A minibinder and its variants against tubulin-specific chaperone A

The binder covers a mostly helical surface of tubulin-specific chaperone A from Eurotiomycetidae, where tyrosines and aliphatic side chains lie among many charged groups. It is a 70-residue minibinder that meets this surface with two helices. All structures and binding outcomes here are computed predictions, with no affinity measurements behind them.

Target sequence: MAPRSQLEIATSAVQRLVKEEASYRREAEQQKERIKKLEAQDASTDENRDYMLKQERLALEETERIFPSLKQKIEESIAKLNGLLVEEGKKGAESNVEHINAAKEAIANARVAEREIA

Starting binder: NDPNSPDSKLRRRREIRAVFRDLRAALLKKDLPLMAEVEETGDPEAQAKVDAIRAIEKGLIAIMDALFAQ

This is the structural model for those sequences.
Amino acid sequence: MAPRSQLEIATSAVQRLVKEEASYRREAEQQKERIKKLEAQDASTDENRDYMLKQERLALEETERIFPSLKQKIEESIAKLNGLLVEEGKKGAESNVEHINAAKEAIANARVAEREIA
Amino acid sequence: NDPNSPDSKLRRRREIRAVFRDLRAALLKKDLPLMAEVEETGDPEAQAKVDAIRAIEKGLIAIMDALFAQ
Repeated sequence: MAPRSQLEIATSAVQRLVKEEASYRREAEQQKERIKKLEAQDASTDENRDYMLKQERLALEETERIFPSLKQKIEESIAKLNGLLVEEGKKGAESNVEHINAAKEAIANARVAEREIA
Repeated sequence: NDPNSPDSKLRRRREIRAVFRDLRAALLKKDLPLMAEVEETGDPEAQAKVDAIRAIEKGLIAIMDALFAQ
């Protein structure tokens, strides 16, 4: 079993950030949905409805504050991976095509995730 | 890595909020039919169960506030 190359490590790091973005985005959508349901609910049916609404709004705010930092991390990880792709390409026939293709796919997915962050 | 990092603290807060939401949903599932029974019959035993459930929910809220205090 060979140790993982820097190209593979950087590819995995990008993939992890994309998965994190998707997870936080899904959570933000769920939070918005729960807020909408609470806002439509008659407060007389749940004495703690205003508390729950306050807590969900705080949770959404916390989730949304992640995205600027996450966007920066994604941009930095793409830049690092692009640099390693250039170095791998210099190997010519010795380059690992599977690792290159995985890295290119990871970058493409990361740019989609980045665009989803306003 | 650092358990006190902003990311680690946010993950713990999300987990706690999810547990609280699940526990409250379970309590409401029990509370709603008991409240309907109280409205229909006035059964003091049903009312006592509602009172206990709501006391538990207030305790959960107090714990939540304590865990999220600055």

Each variant is made from the current lead and compared with it, beginning with the starting binder. Mutations always refer to the binder.

1. What does R17V, in the first helix, do to binding? It is predicted to diminish binding. The binder's R17 hydrogen-bonds to target Q55, including its backbone, rests against A59 and forms a salt bridge with E62. Valine is short and nonpolar, so it probably gives up those polar links, although the variant cannot be placed reliably on the target.

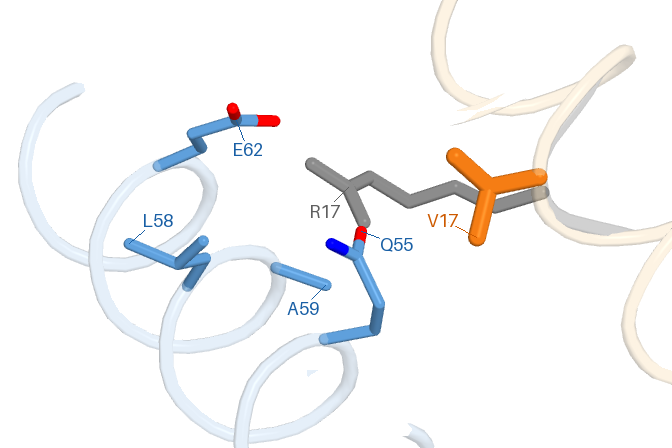
R17V is overlaid on the earlier pose, with the old side chain gray, the new one orange and target Q55, L58, A59 and E62 blue. Throughout, dashed lines are the polar contacts of just the one model drawn; some don't hold up in repeat predictions, and the text doesn't count them.

2. How does R14A, about a turn earlier, compare? Predicted affinity is far lower. The binder's R14 lies against target Y24 and E27 and pairs with the charge of E27. No dependable complex emerges for alanine, whose methyl group is probably too small to replace that packing.

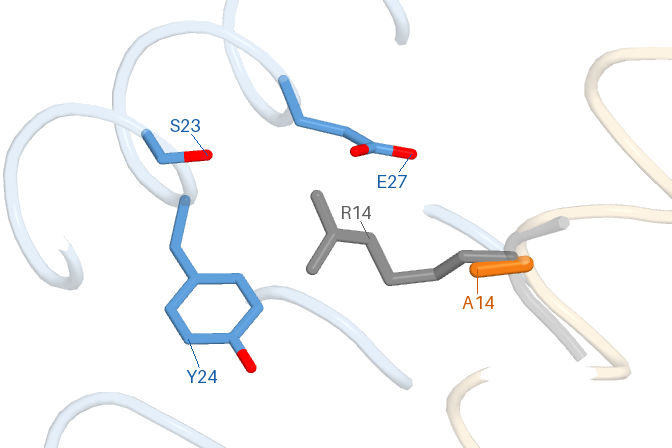
R14A is overlaid on the earlier pose near target S23, Y24 and E27.

3. What follows from R17G? The variant is a poorer predicted binder, and its placement is uncertain. Glycine has no side chain to reach target Q55, A59 or E62, and it can loosen a helix. Since valine also falls short, the loss of arginine's contacts is the simplest shared explanation.

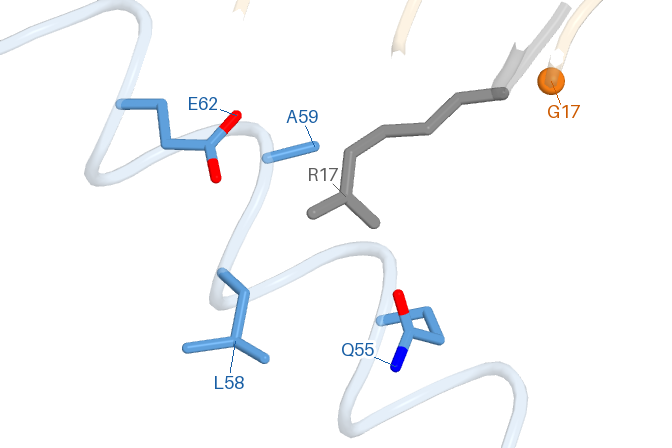
R17G is overlaid on the earlier pose near target Q55, L58, A59 and E62.

4. How does R54F, in the second helix, fare? Predicted affinity decreases. The binder's R54 only grazes E47, in a target loop. Phenylalanine may suit that acidic neighbor less well than a positive charge does, but with no trustworthy model of the complex this remains an inference.

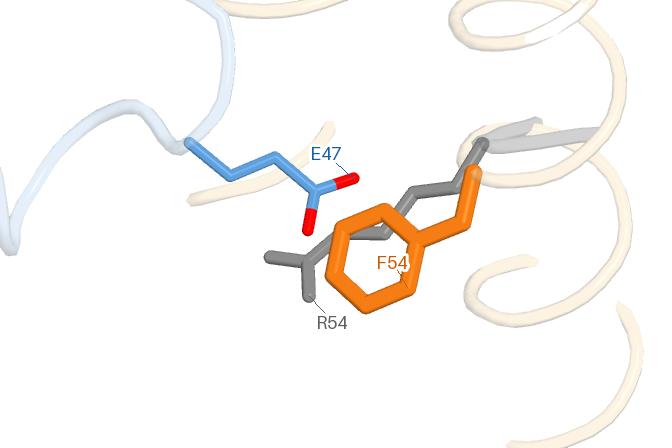
R54F is overlaid on the earlier pose near target E47.

5. What is the effect of R14I? It is predicted to boost binding, and the variant becomes the current lead. Isoleucine gives up arginine's contact with target E27, keeps Y24, and adds packing against E62, T63 and I66. Nearby, binder D7 gains a hydrogen bond to target S69 and binder L10 meets target R65, though binder R11 approaches the like charge of target K73. A branched nonpolar side chain seems to fill this patch well enough to outweigh the lost salt bridge.

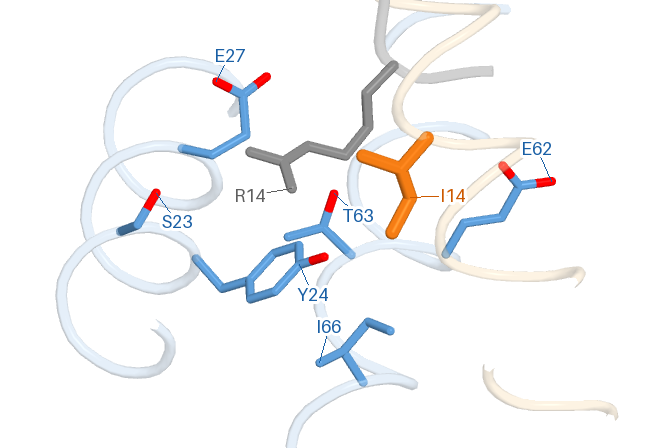
R14I is shown with target S23, Y24, E27, E62, T63 and I66.

6. With I14 in place, what does R11Q do? Predicted affinity decreases sharply. In the first helix, the binder's R11 forms a salt bridge with target E20 and leans on Y24. Neutral glutamine would remove both that bridge and the repulsion from target K73. The variant has no well-defined binding position, but the result suggests that the attraction matters more.

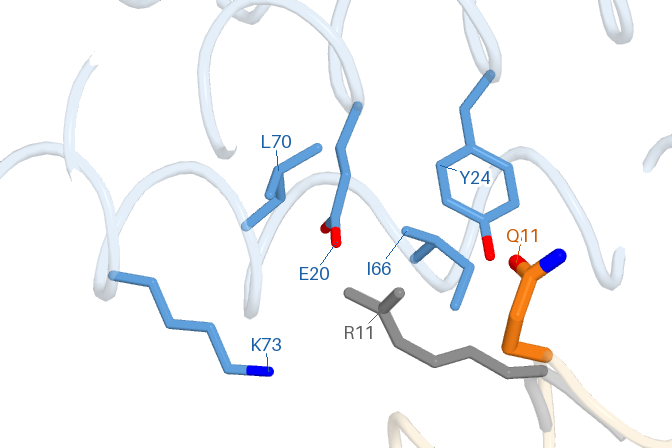
R11Q is overlaid on the earlier pose near target E20, Y24, I66, L70 and K73.

7. How does I61W, in the second helix, compare? It is a poorer predicted binder. The binder's I61 sits against target N48 and Y51. Tryptophan keeps the packing and backbone hydrogen bond with Y51 but trades N48 for M52. Binder R17 also gains a hydrogen bond to the backbone of target Q55 and loses its packing against E62. The bulky ring may shift the interface into a less favorable fit.

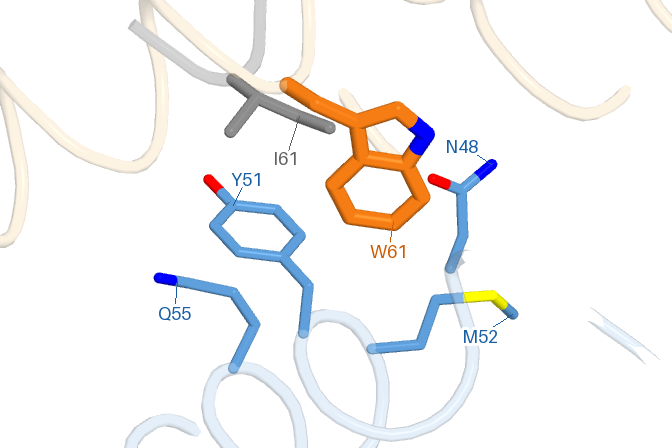
I61W is shown with target N48, Y51, M52 and Q55.

8. What happens with D65L, a turn further along? Predicted affinity is much lower. The binder's D65 both touches target Y51 and hydrogen-bonds to it. Leucine's side chain cannot form such a bond, which may explain the loss, though its own contacts cannot be assigned with confidence.

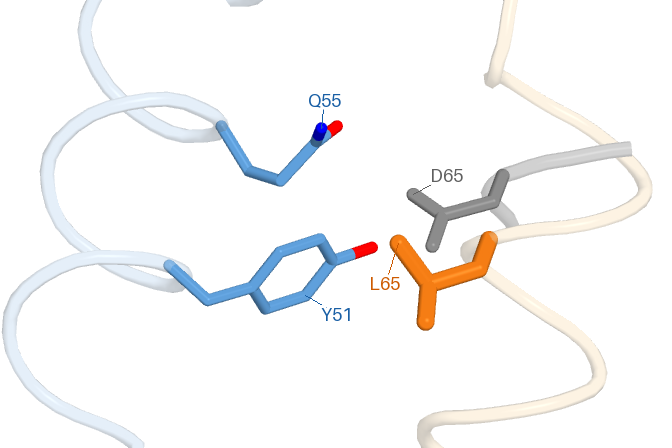
D65L is shown with target Y51 and Q55.

9. What does L10Y, early in the first helix, do? It is predicted to diminish binding greatly. The binder's L10 fits against target E62, R65 and I66. Tyrosine's longer, rigid ring may crowd a space that suits leucine, but the modelled arrangement is too uncertain to show a clash.

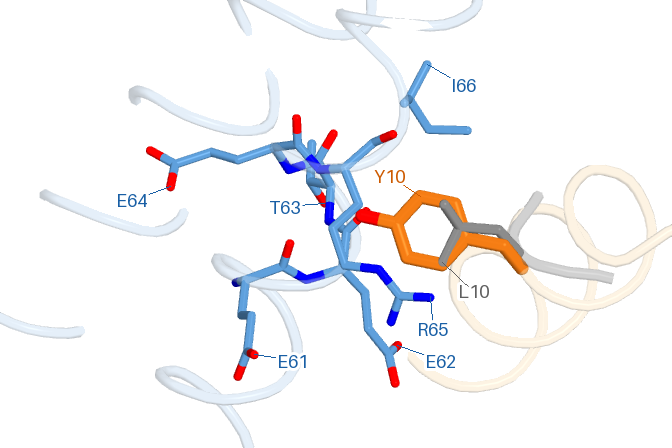
L10Y is overlaid on the earlier pose near target residues E61 through I66.

10. How does I14T fare? The variant is a far poorer predicted binder. Where isoleucine nestles among target Y24, E62, T63 and I66, threonine only brushes E27. A new salt bridge from binder R21 to target E56 does not compensate. Threonine is branched like isoleucine but smaller and polar, so this result, together with alanine's, suggests a need for nonpolar bulk, which arginine's long stem may partly supply.

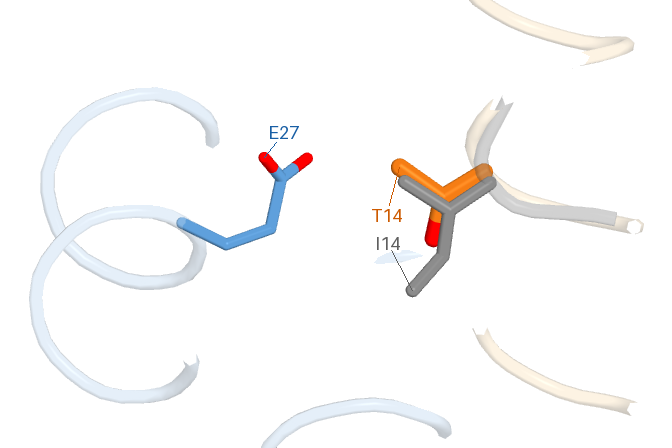
I14T is shown near target E27, with the old binder overlaid on the new pose.

11. What is the effect of R21N, further along the first helix? Predicted affinity decreases steeply. The binder's R21 forms a salt bridge with target E27 and lies against R34 despite their like charges. Asparagine would relieve that repulsion but probably lacks the reach and charge to preserve the favorable contacts. No reliable bound structure is available to check this.

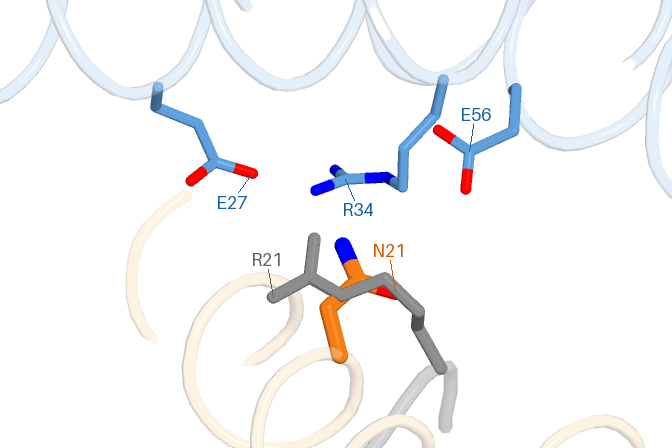
R21N is shown with target E27, R34 and E56.

12. What follows from M64Y, late in the second helix? Predicted affinity is far lower. The binder's M64 makes only glancing contact with target Y51 and Q55, and the variant's placement is unresolved. Such light contacts do not explain so large an effect.

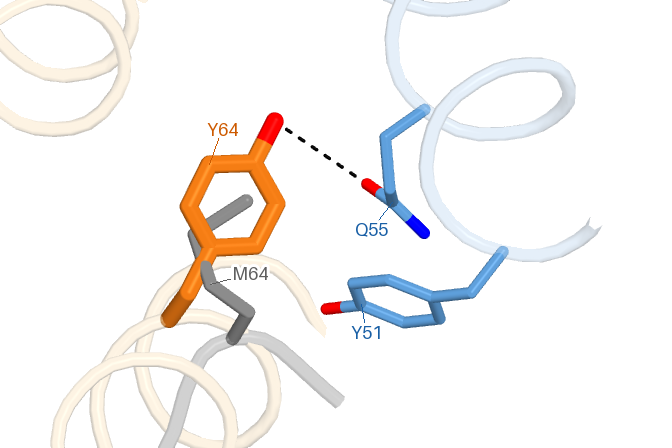
M64Y is shown with target Y51 and Q55.

13. How does E57Y, earlier in that helix, compare? It is a much poorer predicted binder. The binder's E57 hydrogen-bonds to N48 in the target's loop. Tyrosine can also form hydrogen bonds, but its ring may hold the hydroxyl in an unsuitable place. The model leaves its actual contacts in doubt.

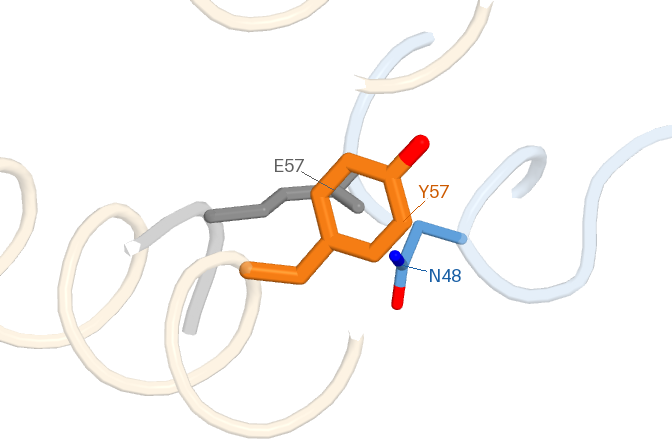
E57Y is shown with target N48.

14. What does D65Y do? It is predicted to diminish binding. Tyrosine still rests against target Y51, but the hydrogen bond now involves the binder's backbone, and binder R17 loses its packing against target E62. The setback is smaller than with leucine, yet both suggest that a compact hydrogen-bond acceptor suits this position.

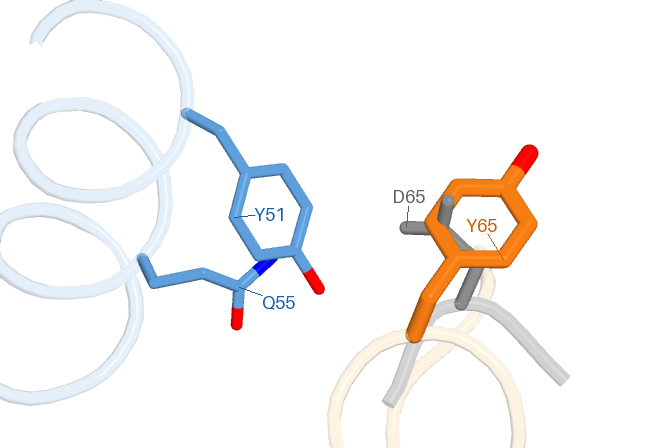
D65Y is shown with target Y51 and Q55.

15. What happens with M64W? Predicted affinity decreases greatly, and no convincing complex results. Methionine's faint contact with target Y51 and Q55 again offers little explanation. Since tyrosine and tryptophan fare alike, large rigid rings may disturb the local fit or the binder's own packing.

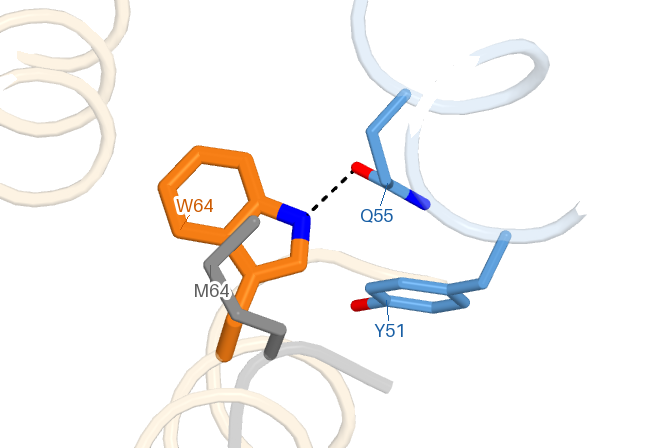
M64W is shown with target Y51 and Q55.

16. How does D31K, late in the first helix, fare? Predicted affinity is higher, and R14I+D31K becomes the current lead. The binder's D31 has no lasting contact with the target, whereas lysine forms a salt bridge with target E47. Binder R54 now also packs against and pairs with E47, and binder L28 meets target D46. Reversing the charge probably helps this acidic loop settle against the binder.

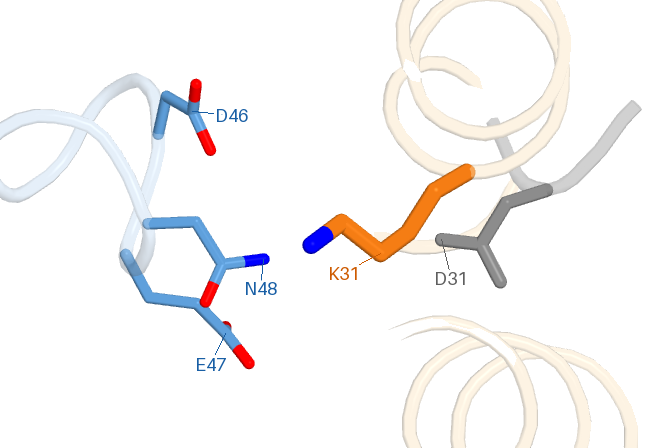
D31K is shown with target D46, E47 and N48.

17. With I14 and K31 in place, what does R11T do? The variant is a poorer predicted binder. In the current lead, binder R11 pairs with target E20 and lies against I66, still close to K73. Threonine only skims target Y24 and I66. As with glutamine, losing the salt bridge appears to cost more than easing the repulsion returns.

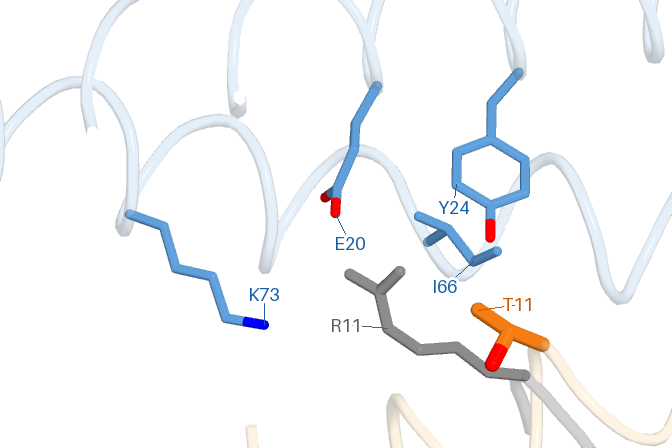
R11T is shown with target E20, Y24, I66 and K73.

18. What is the effect of R24M, in the first helix? It is predicted to boost binding greatly and is carried forward. The binder's R24 touches target M52, but its starting salt bridge with target D46 is already absent from the current lead. Methionine keeps M52 and adds N48, while binder F20 settles against target Y51, M52 and Q55. Replacing a charge that has no target partner with a flexible nonpolar chain plausibly lets this whole patch pack more closely.

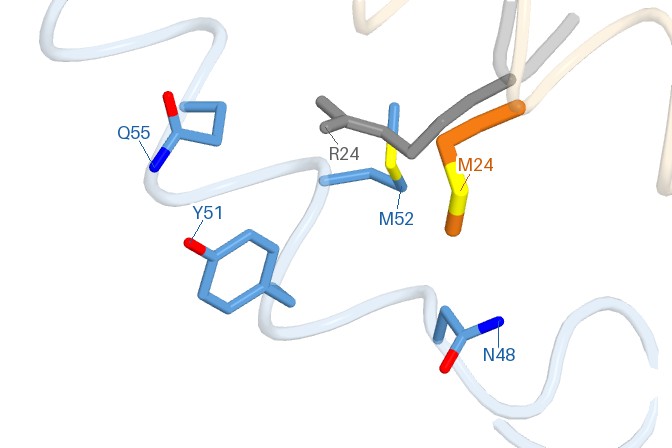
R24M is shown with target N48, Y51, M52 and Q55.

The best design overall is R14I+R24M+D31K. Its predicted affinity is far higher than that of the starting binder, and its interface is modelled with confidence.

Final binder: NDPNSPDSKLRRRIEIRAVFRDLMAALLKKKLPLMAEVEETGDPEAQAKVDAIRAIEKGLIAIMDALFAQ

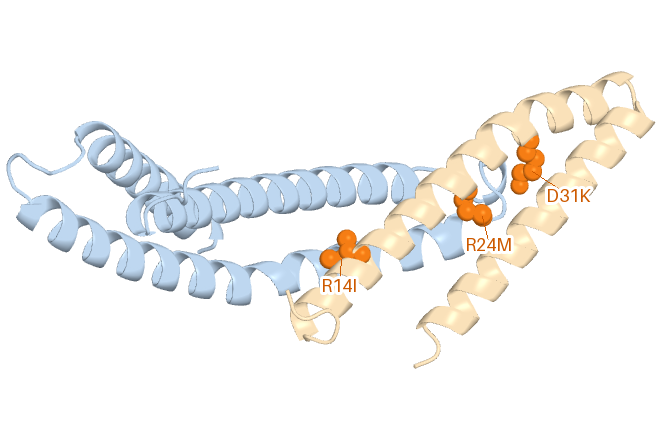
The whole final complex is shown with the target pale blue, the binder pale orange and the side chains that differ from the start as orange spheres.

The predictions favor a binder whose first helix covers two patches with nonpolar side chains. Binder L10 and I14 gather around target I66 and E62, while binder F20 and M24 cover the region around target Y51 and M52. Position 14 appears to need substantial aliphatic bulk, and position 24 does better with methionine than with arginine.

Around these patches, the predictions favor long, positive side chains that reach the target's glutamates. Binder R11 pairs with target E20, binder R13 and R17 with target E62, binder R21 with target E27 and E56, and binder K31 and R54 with target E47. Acidic side chains suit places where they have a specific partner: binder D7 at target S69 and K73, binder E57 at target N48, and binder D65 at target Y51, against which binder I61 also packs.

The changes to avoid, on these predictions, are shorter neutral replacements for the binder's arginines at 11, 17 and 21, small side chains at 14, leucine at 65, and the aromatic replacements tried at 10, 54, 57, 61, 64 and 65.